Scientist: The target is a metallo-beta-lactamase-like C-terminal domain-containing protein from Alphaproteobacteria. Its site combines helices, loops and a stretch of strand.

Target sequence: MLPGHRRPFHGLHTRAAELEDHHEQRCDLIRTACAVAPQTVADLVPVLFARKLDAHQMSFAFTETLAHVNRLVRRGELEPVLQDGFLAHRTSGSV

Starting minibinder, 85 residues: SKKALKKFKKDIKKLQKMVEDAEDNGADLKELQKIKKEAMKLLKQFAKLMEDSDFSDKEKKELYYGFRILGDLMYRLEILIDDNQ

In silico complex, binder last:
Amino acid sequence: MLPGHRRPFHGLHTRAAELEDHHEQRCDLIRTACAVAPQTVADLVPVLFARKLDAHQMSFAFTETLAHVNRLVRRGELEPVLQDGFLAHRTSGSV
Amino acid sequence: SKKALKKFKKDIKKLQKMVEDAEDNGADLKELQKIKKEAMKLLKQFAKLMEDSDFSDKEKKELYYGFRILGDLMYRLEILIDDNQ
Repeated sequence: MLPGHRRPFHGLHTRAAELEDHHEQRCDLIRTACAVAPQTVADLVPVLFARKLDAHQMSFAFTETLAHVNRLVRRGELEPVLQDGFLAHRTSGSV
Repeated sequence: SKKALKKFKKDIKKLQKMVEDAEDNGADLKELQKIKKEAMKLLKQFAKLMEDSDFSDKEKKELYYGFRILGDLMYRLEILIDDNQ
């Protein structure tokens, strides 16, 4: 059961690679960070990928971060806010 | 590397103008994809600059500032692309 669910890839057991396979966990991390304070897409990259990344890994990390942010915005779970000239995101459903 | 940082900052300003022009004047999907390709080139430039450990604290802040702008531009660009479909 579990083996059929898990991809055999990832040649290395890294924290970053594990986080890439957990879409809902990544969405939770973004919502939590954006609930504390507005975050730009760039701010969220290290939130999702806590390990040091090489140039190629950074490209994948950025693209994945952007995809999750866009998805959450389209779901109405994040909203854009302009902060210090940057387009940041905060978690919707304000208290 | 100082030269590469200066080029990155200049190219960020150029990309910003391209995205702003697309927002203000409209752009078809082909033009938006062309702008996205330029943005991806800048992301690669940034990633290479991040591998360089010789930057001062001030230069690292400048690099990160450009990265924040790039993230903003790529987000805005994806909205334009989605609106065009």

How do they meet?

Colleague: The binder's helix 2 lies against target Ala55, Met58, Ser59 and Phe62, while helix 3 reaches target Asp43, Phe62, Leu66 and the strand around Phe86. All structures and binding changes here are computed, not measured.

Scientist: Each variant mutates the running best binder. Which direction does binding move with L43E+K44R+K48Q?

Colleague: Downward, in the prediction, with no reliable pose. In the starting helix 2, Leu43 rests on target Ser59 and Phe62, while both lysines only graze the target. Putting a charge against an aromatic ring is a plausible cost, though the mutations aren't separated.

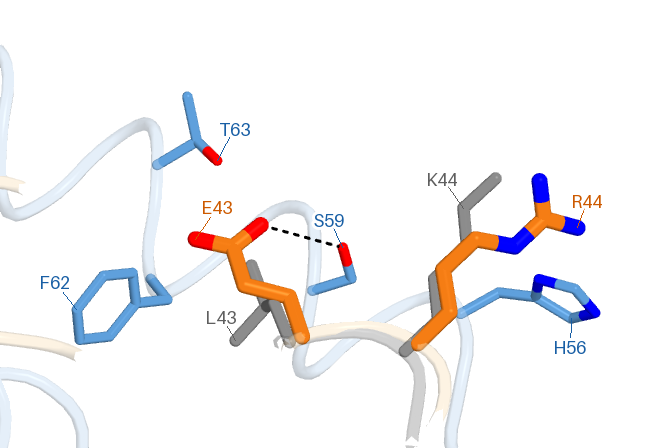
L43E and K44R near target Ser59 and Phe62, with old side chains gray, new ones orange and target residues blue. Throughout, dashed lines are the polar contacts of just the one model drawn; some don't hold up in repeat predictions, and the text doesn't count them.

Scientist: What happens to binding in the Y64F+D72N+Y75A variant?

Colleague: It likely goes down, and the pose becomes uncertain. On helix 3, binder Tyr64 starts out hydrogen-bonded to target Asp43, Asp72 brushes target Leu87, and Tyr75 sits among target Val41, Leu66, Val69, Leu87 and His89. Losing the first tyrosine's hydroxyl or the second's ring could explain it.

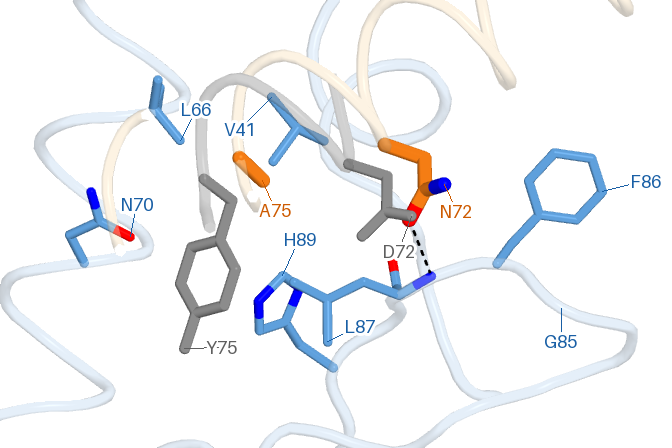
Y75A and D72N near target Val41, Leu66, Leu87 and His89.

Scientist: Tell me what A47W+G71F does to affinity.

Colleague: It is predicted to lower it sharply, leaving no dependable pose. Binder Ala47 lies against target Ala55 and Met58, and binder Gly71 skims target Val41 and Phe62. One or both positions probably lack room for a ring.

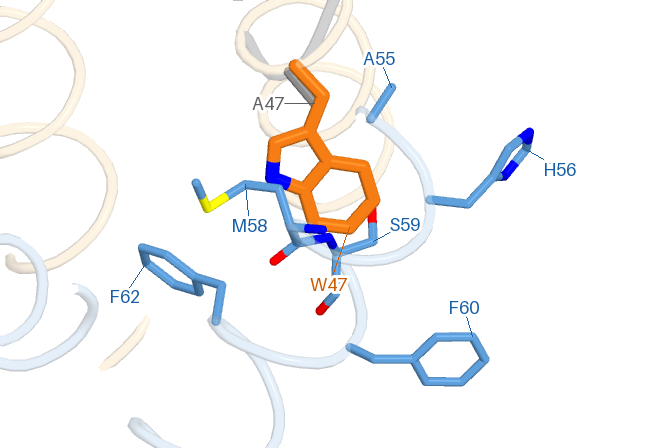
A47W, laid onto the earlier design's pose, near target Ala55, Met58 and Phe62.

Scientist: Predict the consequence of F46L for target engagement.

Colleague: Probably no change. Leucine gives up this helix 2 position's faint contact with target Met58. New packing elsewhere, including binder Phe67 on target Val45, may offset the lost salt bridge from binder Arg68 to target Asp43.

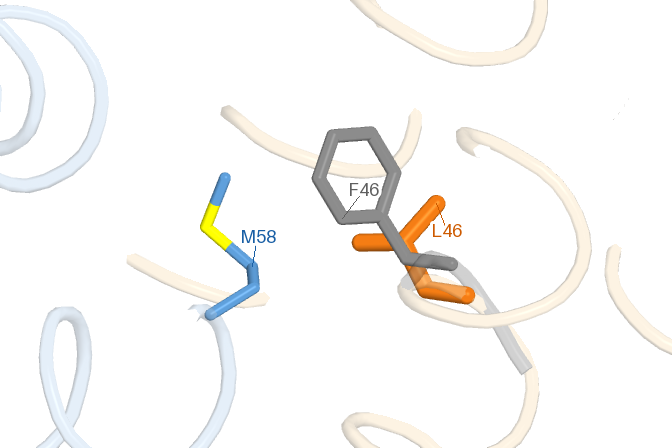
F46L beside target Met58.

Scientist: Which way does binding move with K44I?

Colleague: Nowhere; the prediction stays flat, so the start remains the running best. This helix 2 side chain trades a glancing touch on target Ser59 for one on Ala55. Binder Asp72 gains a hydrogen bond to target Leu87's backbone, without evident benefit.

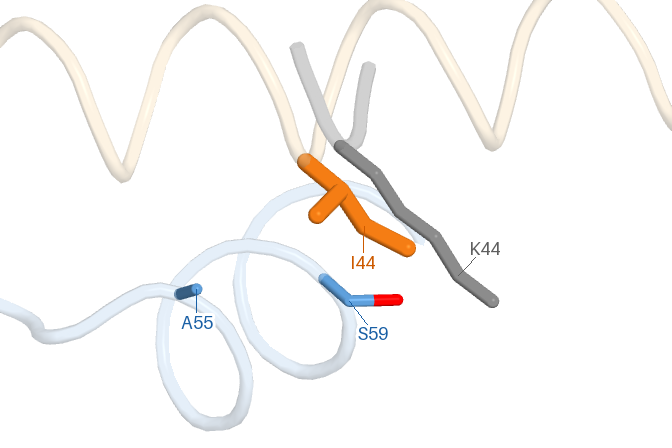
K44I near target Ala55 and Ser59.

Scientist: What happens to binding with D72N alone?

Colleague: It likely goes up, and D72N is carried forward. Where aspartate hardly reaches target Leu87, asparagine nestles against target Phe86 and Leu87 and hydrogen-bonds to the latter's backbone. A neutral amide can donate a hydrogen bond and is presumably easier to bury beside these hydrophobic residues.

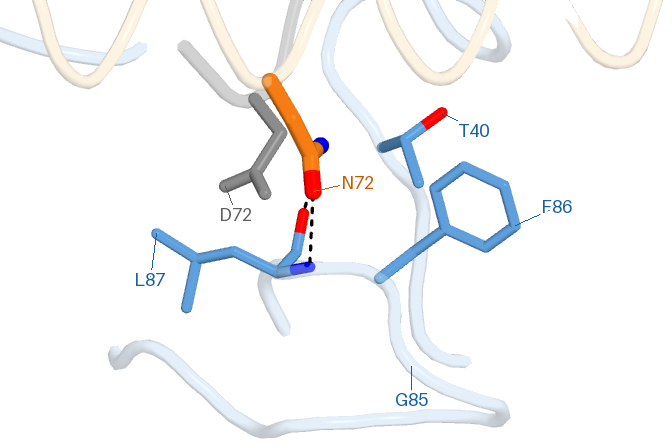
D72N beside target Phe86 and Leu87.

Scientist: Tell me what Y75R does to affinity.

Colleague: Lowers it, as modelled. Arginine keeps the tyrosine's contacts with target Val41, Leu66, Leu87 and His89, even hydrogen-bonding to His89, but loses Asn70. Binder Asn72 also stops packing against target Leu87. This largely hydrophobic patch seems to prefer a ring to a flexible, charged chain.

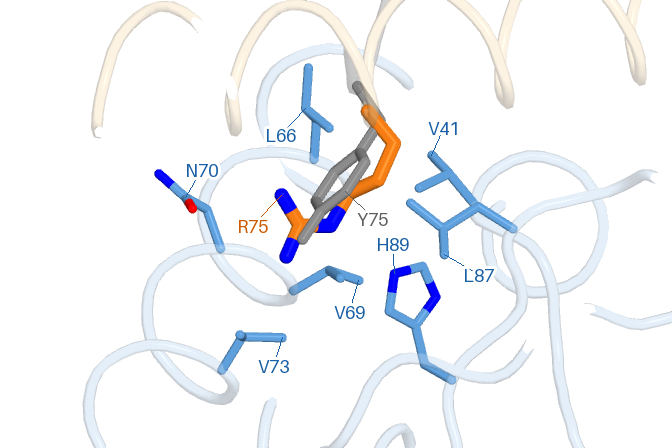
Y75R among target Val41, Leu66, Leu87 and His89.

Scientist: Predict the consequence of G71F+M74I.

Colleague: Probably much weaker engagement, with no trustworthy pose. Both helix 3 positions face target Phe62 in the running best. G71F appears in both steep predicted drops so far, suggesting glycine allows a close approach, though the accompanying mutations could contribute.

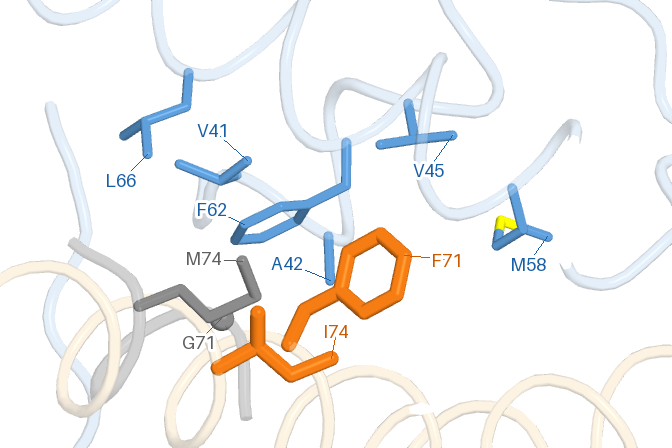
G71F and M74I near target Val41, Phe62 and Leu66.

Scientist: Which direction does binding move with I69T?

Colleague: It is expected to stay flat. The smaller threonine on helix 3 loosens isoleucine's contact with target Phe86, while binder Arg68 picks up target Ala42, perhaps compensating. The mutation isn't kept.

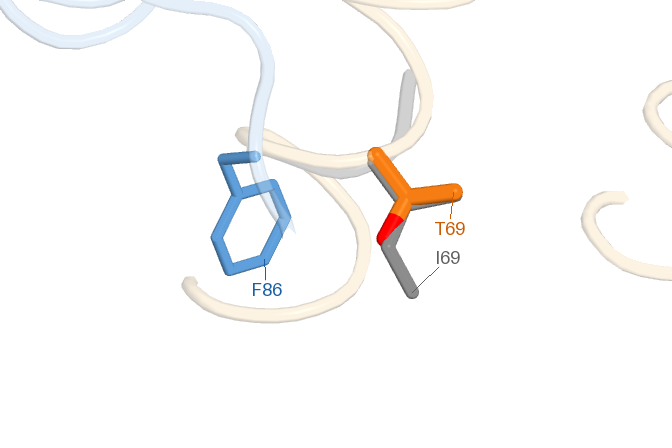
I69T beside target Phe86.

Scientist: What happens in the E51N+M74L variant?

Colleague: Binding likely goes up, and both mutations join the running best. On helix 2, Glu51 only grazes target Lys52 and Asp54, whereas Asn51 leans on target Lys52 and hydrogen-bonds to Leu53's backbone. Binder Leu74 retains methionine's contact with target Phe62, and binder Tyr75 gains a hydrogen bond to target His89. The short amide may suit the target's loop, but either mutation could be responsible.

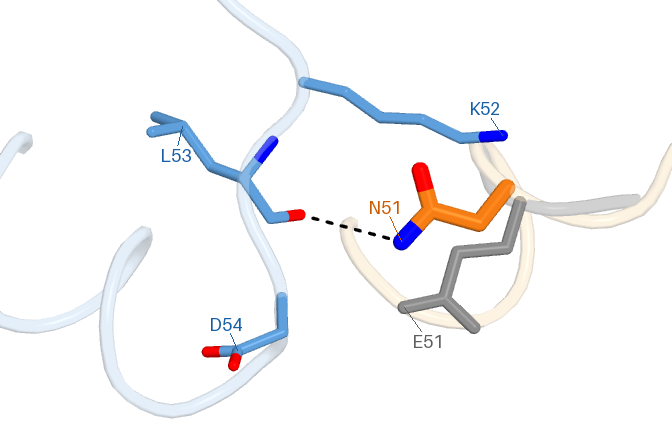
E51N beside target Lys52, Leu53 and Asp54.

Scientist: Tell me what N51D+E78T does to affinity.

Colleague: Lowers it, by prediction. Binder Asp51 loses the bond to target Leu53's backbone, plausibly because a carboxylate cannot donate it. On helix 3, Thr78 scarcely reaches target Leu66, where glutamate packs, and binder Tyr75 loses its bond to target His89. Any of these losses could matter.

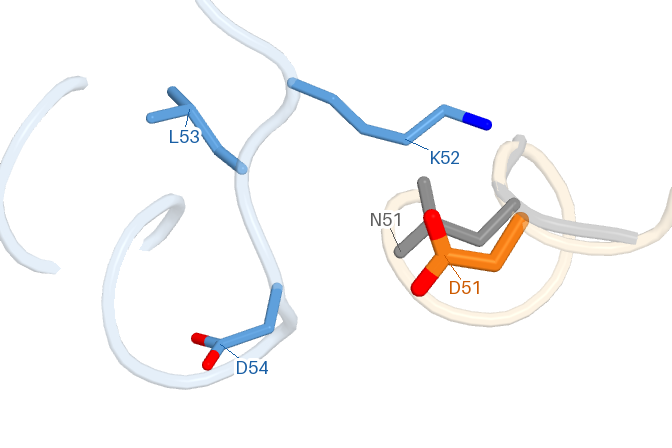
N51D beside target Lys52, Leu53 and Asp54.

Scientist: Predict the consequence of E62A for engagement.

Colleague: Probably none, and the running best stands. Neither glutamate nor alanine at this helix 3 position makes lasting contact with the target.

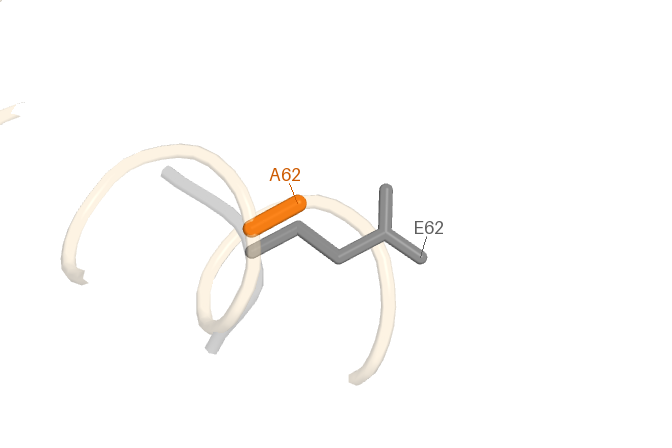
E62A, with no target residue close enough to draw.

Scientist: Which way does binding move with K44M?

Colleague: Nowhere, in the prediction. Methionine keeps lysine's contact with target Ala55 and adds His56, apparently too little to matter, so it isn't adopted here.

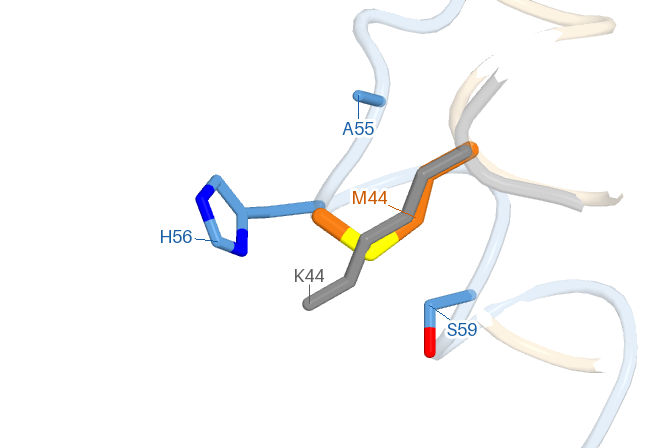
K44M near target Ala55, His56 and Ser59.

Scientist: What happens to binding with F46Y?

Colleague: It likely goes up, making this the running best. Both rings rest on target Met58, and binder Ala47 loses its contact with target Ala55. The contacts don't explain the gain.

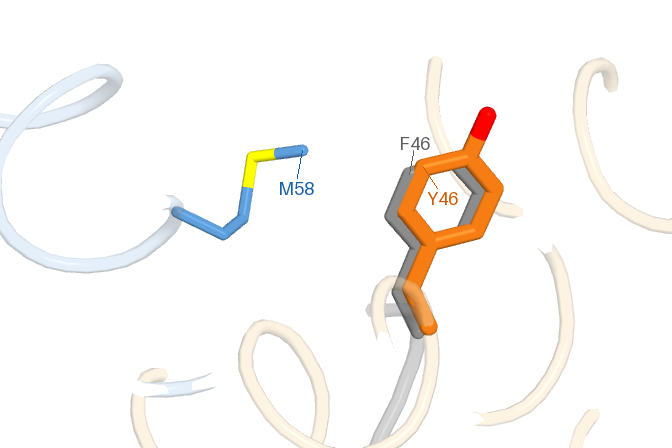
F46Y beside target Met58.

Scientist: Tell me what A47P does to affinity.

Colleague: It is predicted to lower it greatly. Proline adds target Leu53 and Asp54 to alanine's Met58 contact, but binder Tyr46 and Lys48 come away from target Met58 and Ala55, respectively. Lacking a backbone amide hydrogen, proline probably distorts helix 2.

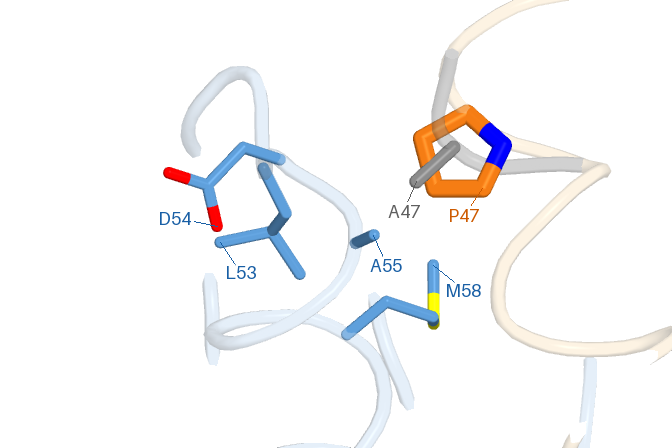
A47P near target Leu53, Asp54, Ala55 and Met58.

Scientist: Predict the consequence of L74F.

Colleague: Probably far weaker engagement. Phenylalanine still meets target Phe62, but binder Glu78 loses target Leu66. Since methionine and leucine both fit here, the rigid ring may be too bulky for helix 3 to settle.

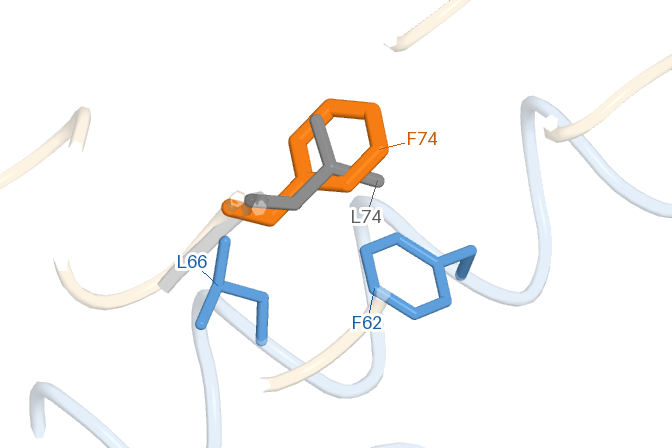
L74F near target Phe62 and Leu66.

Scientist: Which direction does binding move with M40H+K44M+M50K?

Colleague: Upward, as computed, and all three helix 2 mutations are kept. Binder His40 replaces methionine's packing on target Ser59 with a hydrogen bond, Met44 again adds target His56, and position 50 has no stable contact before or after. K44M alone made little difference earlier, so the polar pairing with serine is a reasonable explanation, though it isn't isolated.

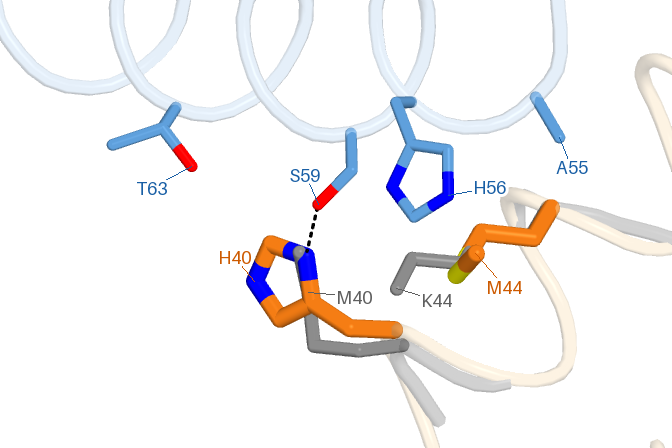
K44M and M40H near target Ala55, His56, Ser59 and Thr63.

Scientist: What happens to binding in the Y64F+Y75A variant?

Colleague: It likely goes down. Without the hydroxyl, binder Phe64 cannot hydrogen-bond to target Asp43. Binder Ala75 gives up target Leu87 and His89 and only brushes Leu66. This echoes the earlier variant containing both mutations, without showing which tyrosine matters more.

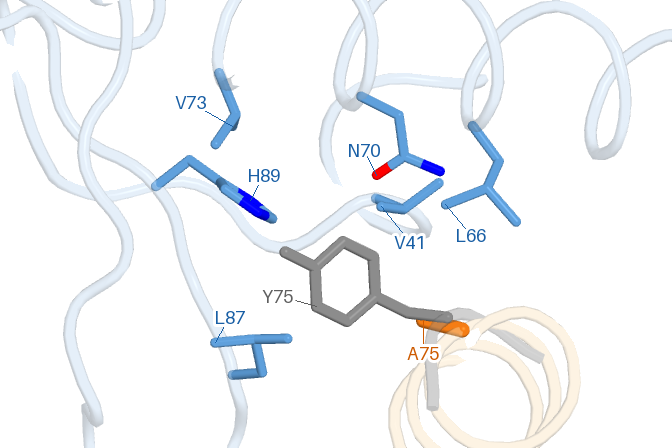
Y75A near target Leu66, Leu87 and His89.

Scientist: Which design is best overall?

Colleague: The one carrying M40H+K44M+F46Y+M50K+E51N+D72N+M74L. It is predicted to bind far better than the start, with a confidently modelled interface.

Final sequence: SKKALKKFKKDIKKLQKMVEDAEDNGADLKELQKIKKEAHKLLMQYAKLKNDSDFSDKEKKELYYGFRILGNLLYRLEILIDDNQ

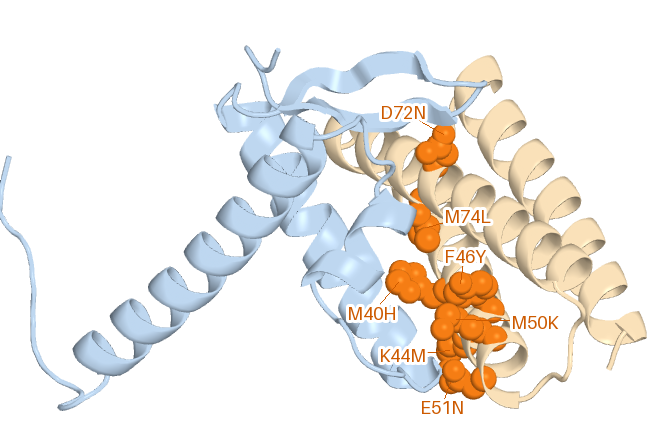
The final complex, with the target pale blue, the binder pale orange and side chains that differ from the start as orange spheres.

Scientist: What does this target want from a binder?

Colleague: The predictions favor hydrophobic packing bordered by hydrogen bonds. On the binder's helix 3, Phe67 covers target Ala42, Val45 and Met58, leucine at 74 meets target Phe62, and tyrosine at 75 lies against target Leu66, Leu87 and His89. Binder Tyr64 and Arg68 give target Asp43 polar partners, while a neutral amide at binder position 72 reaches the strand's backbone.

On helix 2, they favor tyrosine at 46 and a small alanine at 47 beside target Met58. With less certainty, they favor leucine at 43 against target Phe62, asparagine at 51 for the target's loop backbone, and histidine at 40 for target Ser59.

They argue against proline at binder position 47, phenylalanine at 74 and arginine at 75. Combined mutations also caution against large rings at 47 and 71, negative charge at 43 and 51, and replacing the tyrosines at 64 and 75 together.